A nanobody against a FAS1-like dehydratase domain, one change at a time

The target is a FAS1-like dehydratase domain-containing protein from an Actinomycetota bacterium.

Target sequence: MIDPAIVGKRITSSTDFTVNQDAITRFCQAIGERDDSIAPPTFSFTFIIAAFEETLKGAGVDWSRMVHGDQRFEIREPIKAGDKLSISSTVESVRSAAGNELVTVRADIEREGQEIIHAWSTLVVRG

Starting nanobody, numbered sequentially along the chain: QVQLQESGGGLVQAGGSLRLSCAASGRTLFVNISGWFRQAPGKEREFVATVSWIDDGIVYADFVKGRFTLSRDNAKNMVYLQMNSLKPEDTAVYYCGARMGLRPTTDPEDYTYWGQGTQVTVSS

Backbone model:
């Protein structure tokens, strides 16, 4: 059972990292995107899942029972090589339904203090 | 979902060199950190070196800094550990580990995927 006290808790899983071109190119190749001059919108998902895992590691989430549900992005500016980014995550809600727990996490990606991407992930943790 | 396979271990005399390789397959896009660890008989698995696939950040354990060099090949999904000036105390099974998290960590419990290991033996 997930502790509802984690709602609203903001965790920065990395304070900064610099995106290299090879990371963007590798992602583009894997999804069949030919233009690697900027990161595709879904590139940030690799960071979001990592941040979410670290945020919930101490909250009793059973990863073996996790199913990713909805994913939504709000992109104000694209990611490009050389960007110095940080990511933080916030648990927006935890609720129970039909023996499952539903967790909504918001992730915010910043470049030089400016939020450039917001993302929302819904995870279903089966009981 | 991610499989790791080490190679390049063997028997070498003190002062010699070996190059270890770690091949990753499967859903490697979600691996953000790869690392090398080692375990000598009767000891716990200990951190050797890590690399970030996102920003090329590399961290070395104090005892191997200057003698070992970590590198990677994105096209082949390979991580390498060049081991020079080997000493008998470097004798161990060397393991490749991988994790989803962005922070390179020295704690083996933070790594999700592991290879089977490759034996390195340094004779005096």
């Amino acid at each position: 059972m997930i502790d509802p006290a984690i709602v609203g808790k903001r965790i920065t899983s990395s304070t900064d990292f610099t995106v290299n071109q090879d990371a963007i190119t590798r992602f583009c190749q894997a999804i069949g995107e030919r233009d690697d001059s900027i990161a595709p919108p879904t590139f940030s998902f690799t960071f979001i899942i990592a941040a979410f895992e670290e945020t919930l590691k101490g909250a009793g989430v059973d990863w073996s029972r996790m199913v990713h549900g909805d994913q939504r992005f709000e992109i104000r500016e694209p990611i490009k090589a050389g960007d110095k980014l940080s990511i933080s995550s916030t648990v927006e809600s935890v609720r129970s339904a039909a023996g499952n727990e539903l967790v909504t996490v918001r992730a915010d990606i910043e470049r030089e203090g400016q939020e450039i991407i917001h993302a929302w992930s819904t995870l279903v943790v089966r009981g | 979902q991610v499989q790791l396979q080490e190679s390049g271990g063997g028997l070498v005399q003190a002062g010699g060199s070996l190059r270890l390789s770690c091949a990753a397959s499967g859903r490697t896009l979600f691996v953000n950190i790869s690392g090398w660890f080692r375990q000598a008989p009767g000891k716990e698995r200990e951190f050797v070196a890590t690399v970030s696939w996102i920003d090329d950040g590399i961290v070395y354990a104090d005892f191997v800094k200057g003698r070992f060099t970590l590198s990677r090949d994105n096209a082949k999904n390979m991580v390498y550990l060049q081991m020079n000036s080997l000493k008998p105390e470097d004798t161990a099974v060397y393991y490749c580990g991988a994790r989803m998290g962005l922070r390179p960590t020295t704690d083996p419990e933070d790594y999700t995927y592991w290879g089977q290991g490759t034996q390195v033996t340094v004779s005096s």

All the structures and binding outcomes described here are computed predictions; none has been measured in a laboratory.

Q: The first parent is the starting design. For binding to the target, is the variant with aspartate 55 to methionine and glycine 101 to valine an upgrade or a downgrade?

A: A downgrade, by prediction. In the parent, Asp55 in CDR2 lightly touches the target's Phe17, Thr18 and Asn20, while Gly101 in CDR3 grazes its Ala50, Glu53 and Glu54. The model can't place either new side chain with confidence. One plausible reason is size: valine is bulkier than glycine, which may crowd a close-fitting loop. The two changes came together, so neither can be blamed alone. The parent stays.

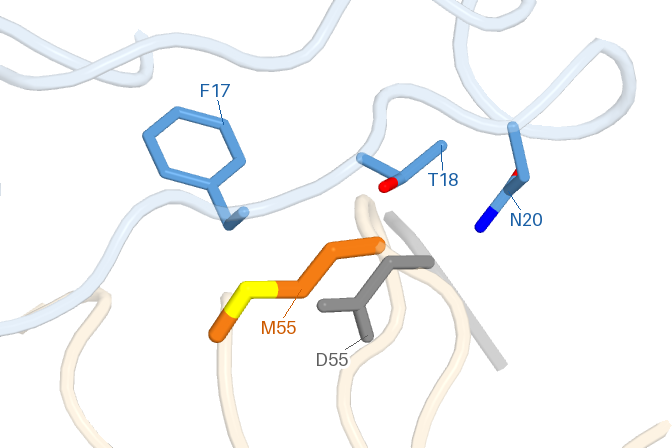
Aspartate 55 to methionine, near the target's Phe17, Thr18 and Asn20, with the old side chain in gray, the new one in orange and target residues in blue. Throughout, dashed lines are the polar contacts of just the one model drawn; the description keeps to bonds found in a majority of the models.

Q: We are trying to decide which designs to keep, so may I ask whether the arginine 103 to tyrosine variant should bind the target worse than the parent?

A: Yes, it is predicted to bind worse. Arg103 sits in CDR3 and makes only slight contact with the target's Glu54. Tyrosine gets no reliable placement there. Arginine's positive charge probably suits a glutamate, even at the edge of contact, and tyrosine has no such charge to offer. The parent is unchanged.

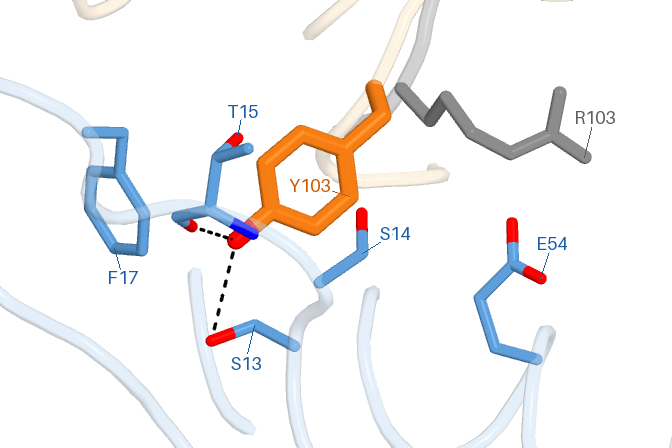
Arginine 103 to tyrosine, with the target's Ser13, Ser14, Thr15, Phe17 and Glu54.

Q: If arginine 99 were changed to glutamate, would binding to the target suffer?

A: Yes, predicted binding would suffer badly. In the parent, Arg99 in CDR3 forms a salt bridge with the target's Glu54. Glutamate reverses the charge, so an attraction likely becomes a repulsion between two negative side chains. The model finds no trustworthy position for the variant, so what replaces the salt bridge is unknown. Arg99 stays in the parent.

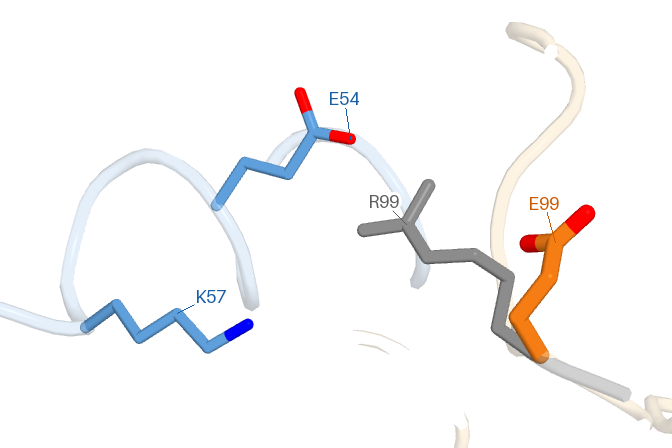
Arginine 99 to glutamate, laid onto the earlier design's pose, with the target's Glu54 and Lys57.

Q: For binding to the target, is the variant with asparagine 32 to glutamine and isoleucine 54 to alanine an upgrade or a downgrade?

A: A predicted downgrade. The side chain of Asn32, in CDR1, hydrogen-bonds to the backbone of the target's Thr46. Ile54, in CDR2, lies against the target's Phe17 and Phe47, and its backbone pairs with that of Asn20. Neither replacement is modelled confidently. Alanine offers much less greasy surface to two phenylalanines, which may account for part of the loss, but the pair was tested together and the shares can't be separated. Both original residues remain.

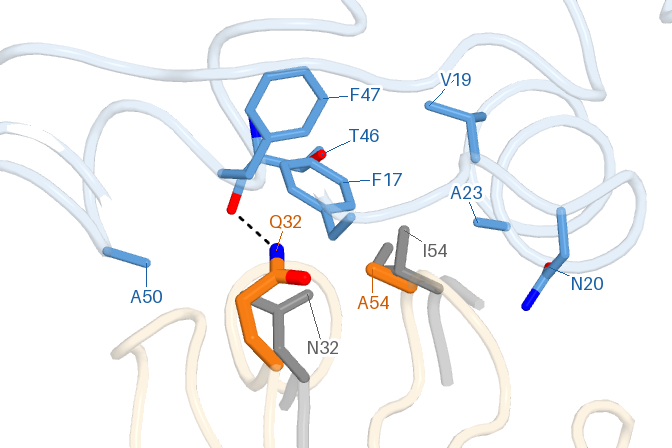
Isoleucine 54 to alanine and asparagine 32 to glutamine, among the target's Phe17, Val19, Asn20, Ala23, Thr46, Phe47 and Ala50.

Q: We are trying to decide which designs to keep, so should the variant with leucine 29 to phenylalanine and isoleucine 54 to phenylalanine bind the target worse than the parent?

A: Yes, worse than the parent, according to the predictions. Leu29 in CDR1 nestles against the target's Arg26, Phe27 and Ala30, and Ile54 fills the space by Phe17 and Phe47. Phenylalanine is just as greasy as either residue, so lost hydrophobicity is an unlikely cause. Its larger, flat ring may simply fit poorly, though the model gives no dependable view of the new contacts. The parent carries on as before.

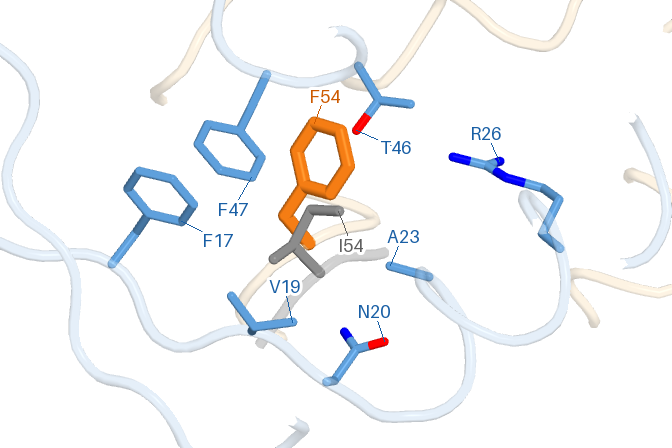
Isoleucine 54 to phenylalanine, with the target's Phe17, Val19, Asn20, Ala23, Arg26, Thr46 and Phe47.

Q: If tryptophan 53 and leucine 102 were both changed to tyrosine, would binding to the target suffer?

A: Yes, binding is expected to suffer. Trp53 in CDR2 rests on the target's Arg26, and Leu102 in CDR3 presses against Phe17 and Phe47. Tyrosine brings a polar hydroxyl to both places, and beside the two phenylalanines that may be unwelcome. The variant's own contacts remain uncertain, and so does the split of blame between the two changes. Neither is kept.

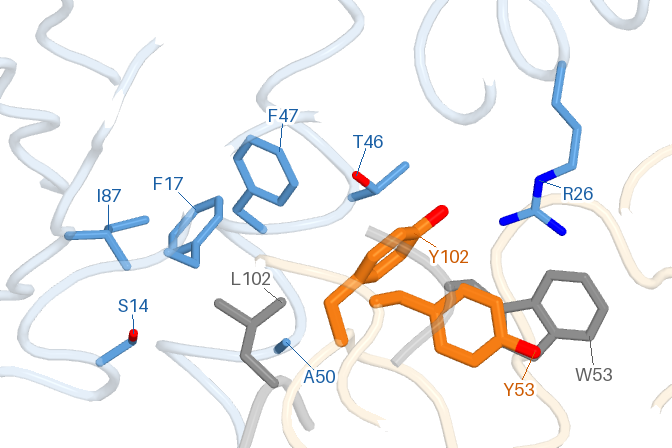
Leucine 102 to tyrosine and tryptophan 53 to tyrosine, laid onto the earlier design's pose, with the target's Ser14, Phe17, Arg26, Thr46, Phe47, Ala50 and Ile87.

Q: For binding to the target, is the leucine 102 to valine variant an upgrade or a downgrade?

A: An upgrade, by prediction. Val102 still sits against the target's Phe17 and Phe47, so the greasy contact survives with a smaller side chain. Elsewhere, Trp53 gains a backbone hydrogen bond to Asn20 and Met100 now reaches Ala50, while the salt bridge from the binder's Asp110 to the target's Lys57 disappears. A compact hydrophobic residue may suit this spot better than a longer one. Valine 102 is carried forward into the new parent.

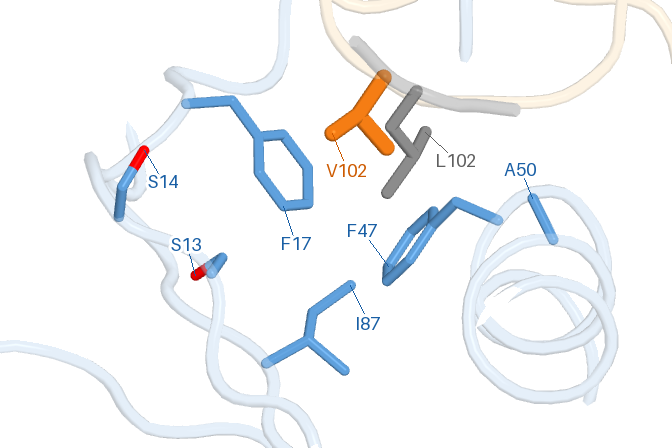
Leucine 102 to valine, with the target's Ser13, Ser14, Phe17, Phe47, Ala50 and Ile87.

Q: We are trying to decide which designs to keep, so should the variant with asparagine 32 to leucine and methionine 100 to arginine bind the target worse than the parent?

A: Yes, far worse, the predictions say. Asn32 gives up its hydrogen bond to the backbone of the target's Thr46, which leucine's side chain cannot make. Met100, in CDR3, had been lying against Ala50 and Glu53. Arginine could in principle pair with that glutamate, but the model offers no firm pose to show it doing so. The contacts therefore leave the size of the drop largely unexplained. The parent keeps Asn32 and Met100.

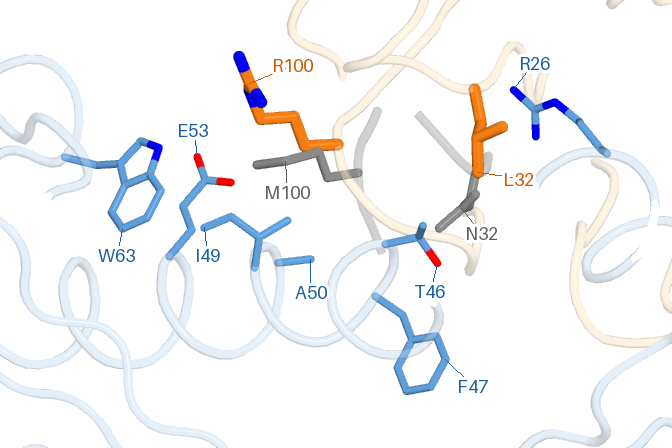
Methionine 100 to arginine and asparagine 32 to leucine, laid onto the earlier design's pose, with the target's Arg26, Thr46, Phe47, Ile49, Ala50, Glu53 and Trp63.

Q: If the same two changes were made along with phenylalanine 30 to tyrosine, would binding to the target suffer?

A: No, binding is predicted to improve. Tyr30, in CDR1, keeps Phe30's contacts with the target's Phe45 and Thr46 and adds Ile49. Leu32 now packs against Thr46 and Phe47, and Arg100 forms a salt bridge with Glu53. The binder's Asn77 also gains a hydrogen bond to Arg26, while Trp53 loses its backbone bond to Asn20. Tyrosine 30 is the only difference from the previous round's variant, so in this company it appears to turn the result around, perhaps because it keeps an aromatic ring and adds a polar group. All three changes join the parent.

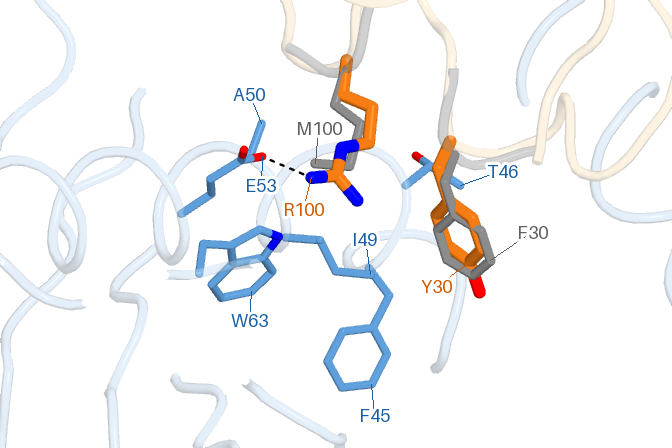
Methionine 100 to arginine and phenylalanine 30 to tyrosine, with the target's Phe45, Thr46, Ile49, Ala50, Glu53 and Trp63.

Q: For binding to the target, is the threonine 105 to serine variant an upgrade or a downgrade?

A: A large downgrade, as predicted. Thr105 is in CDR3 but has no steady contact with the target, and serine differs from it only by a missing methyl group. The contacts don't explain so big a loss. An effect on the loop's shape is possible, but nothing here shows it. Threonine stays.

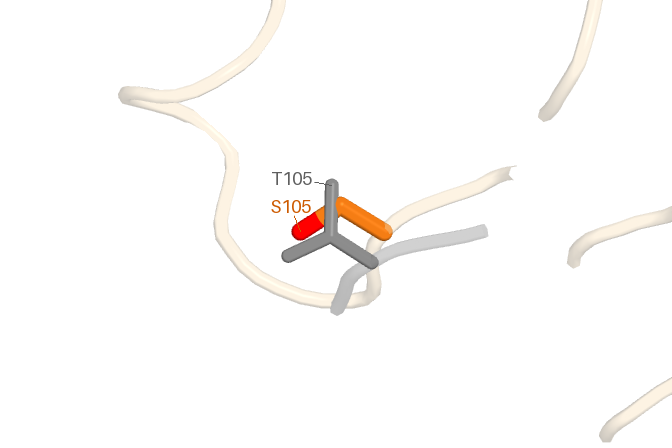
Threonine 105 to serine, laid onto the earlier design's pose, with no target residue close enough to be drawn.

Q: We are trying to decide which designs to keep, so should the variant with tyrosine 30 to lysine, isoleucine 54 to valine and aspartate 55 to serine bind the target worse than the parent?

A: Yes, much worse, by prediction. Tyr30 touches the target's Phe45, Thr46 and Ile49; Ile54 now lies among Phe17, Ala23, Phe43 and Phe47; Asp55 rests on Thr18. None of the replacements is placed confidently. Lysine swaps an aromatic ring for a flexible charged chain, a likely poor match for Phe45 and Ile49, but three changes at once leave the main culprit unknown. None is adopted.

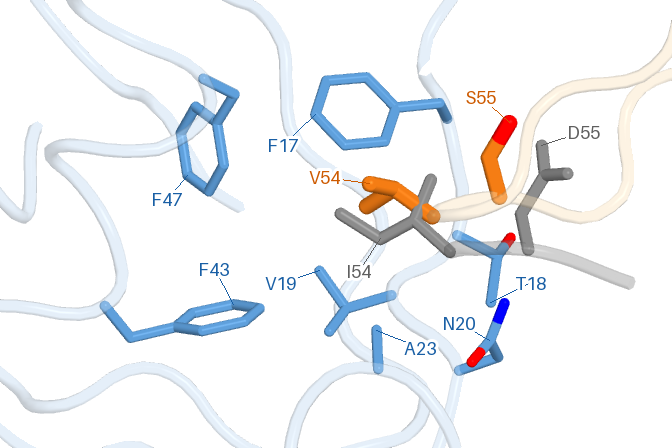
Isoleucine 54 to valine and aspartate 55 to serine, with the target's Phe17, Thr18, Val19, Asn20, Ala23, Phe43 and Phe47.

Q: If aspartate 55 were changed to histidine and proline 104 to leucine, would binding to the target suffer?

A: No, the prediction is that binding would improve. His55 trades Asp55's contact with the target's Thr18 for one with Phe17, and its backbone hydrogen-bonds to Asn20. Histidine's aromatic ring is a natural neighbor for a phenylalanine, which may help. Position 104, in CDR3, has no steady target contact before or after, so leucine's part is unclear. Both changes enter the parent.

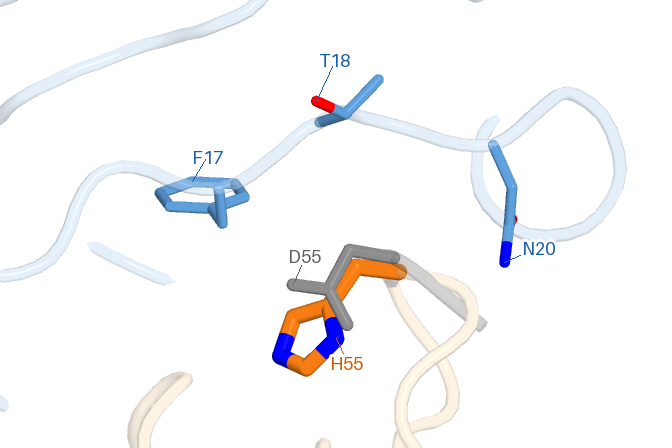
Aspartate 55 to histidine, with the target's Phe17, Thr18 and Asn20.

Q: For binding to the target, is the variant with threonine 28 to serine, leucine 29 to arginine and tyrosine 30 to tryptophan an upgrade or a downgrade?

A: A steep downgrade, in the predictions. These three neighbors in CDR1 all touch the target: Thr28 through a backbone hydrogen bond to Arg26, Leu29 against Arg26, Phe27 and Ala30, and Tyr30 against Phe45 and Thr46. The new arrangement can't be modelled reliably. Arginine at 29 would bring a positive charge close to the target's own Arg26, a probable source of repulsion, though the other two changes may contribute. The parent holds.

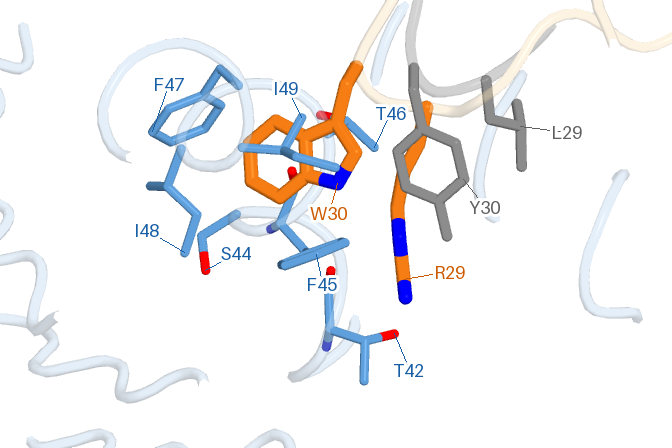
Tyrosine 30 to tryptophan and leucine 29 to arginine, laid onto the earlier design's pose, with the target's Thr42, Ser44, Phe45, Thr46, Phe47, Ile48 and Ile49.

Q: We are trying to decide which designs to keep, so should the leucine 29 to alanine variant bind the target worse than the parent?

A: Yes, worse than the parent, the model predicts. This round tests position 29 by itself. Leucine covers the target's Arg26, Phe27 and Ala30; alanine loses all three and makes only a faint contact with Thr46. The shorter side chain probably can't fill the space. Leu29 remains.

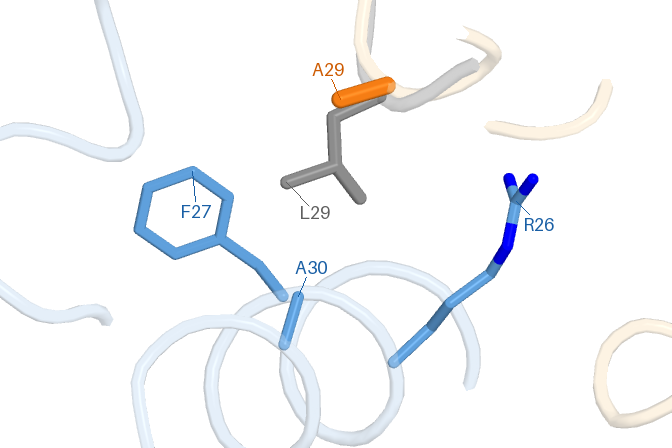
Leucine 29 to alanine, with the target's Arg26, Phe27 and Ala30.

Q: If tyrosine 30 were changed to leucine and isoleucine 54 to glutamine, would binding to the target suffer?

A: Yes, predicted binding would suffer severely. Tyr30 would lose the ring that sits on the target's Phe45 and Thr46, and Ile54 would give way to a polar side chain among Phe17, Ala23, Phe43 and Phe47. Glutamine is likely a poor companion for that greasy group. The variant's contacts are unresolved, and the two effects can't be told apart. Neither change is kept.

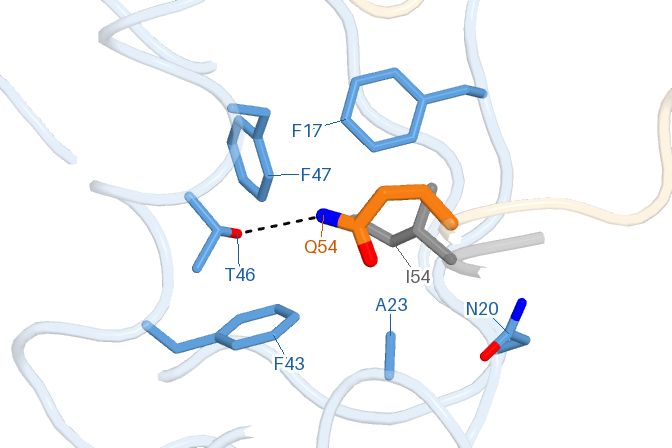
Isoleucine 54 to glutamine, with the target's Phe17, Asn20, Ala23, Phe43, Thr46 and Phe47.

The best design overall is therefore the parent that gained histidine 55 and leucine 104. Relative to the start it carries tyrosine 30, leucine 32, histidine 55, arginine 100, valine 102 and leucine 104. It is predicted to bind far better than the starting design, with moderate confidence in its modelled interface.

Final design: QVQLQESGGGLVQAGGSLRLSCAASGRTLYVLISGWFRQAPGKEREFVATVSWIHDGIVYADFVKGRFTLSRDNAKNMVYLQMNSLKPEDTAVYYCGARRGVRLTTDPEDYTYWGQGTQVTVSS

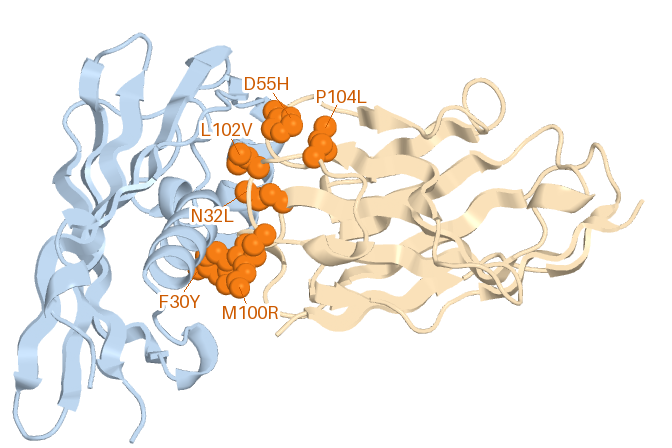
The whole final complex, with the target in pale blue, the binder in pale orange and the side chains that differ from the start as orange spheres.

What does this target want from a binder? The predictions favor a greasy center flanked by well-placed charge. Binder positions 54 and 102 meet the target's Phe17 and Phe47. Valine does well at 102, while isoleucine remains the best choice at 54: alanine, phenylalanine, valine and glutamine all appeared in losing variants, though always alongside other changes. Position 29 wants leucine, and the alanine test supports that directly.

At position 30, tyrosine is favored beside Phe45 and Thr46; lysine, tryptophan and leucine each featured in large losses, again in company. Leucine at 32 and arginine at 100 look useful only with tyrosine 30 present. Histidine at 55 looks promising beside Phe17, but it arrived with leucine 104.

Around the target's acidic residues, the predictions favor positive charge: arginine 100 pairs with Glu53, and arginine 72 with Asp22. Arginine 99 paired with Glu54 in the starting design, and although that salt bridge is absent from the final model, reversing the charge was costly. Avoid negative charge there, positive charge near Arg26, and polar side chains among the phenylalanines. Leave threonine 105 alone too, even though its contacts don't reveal why it matters.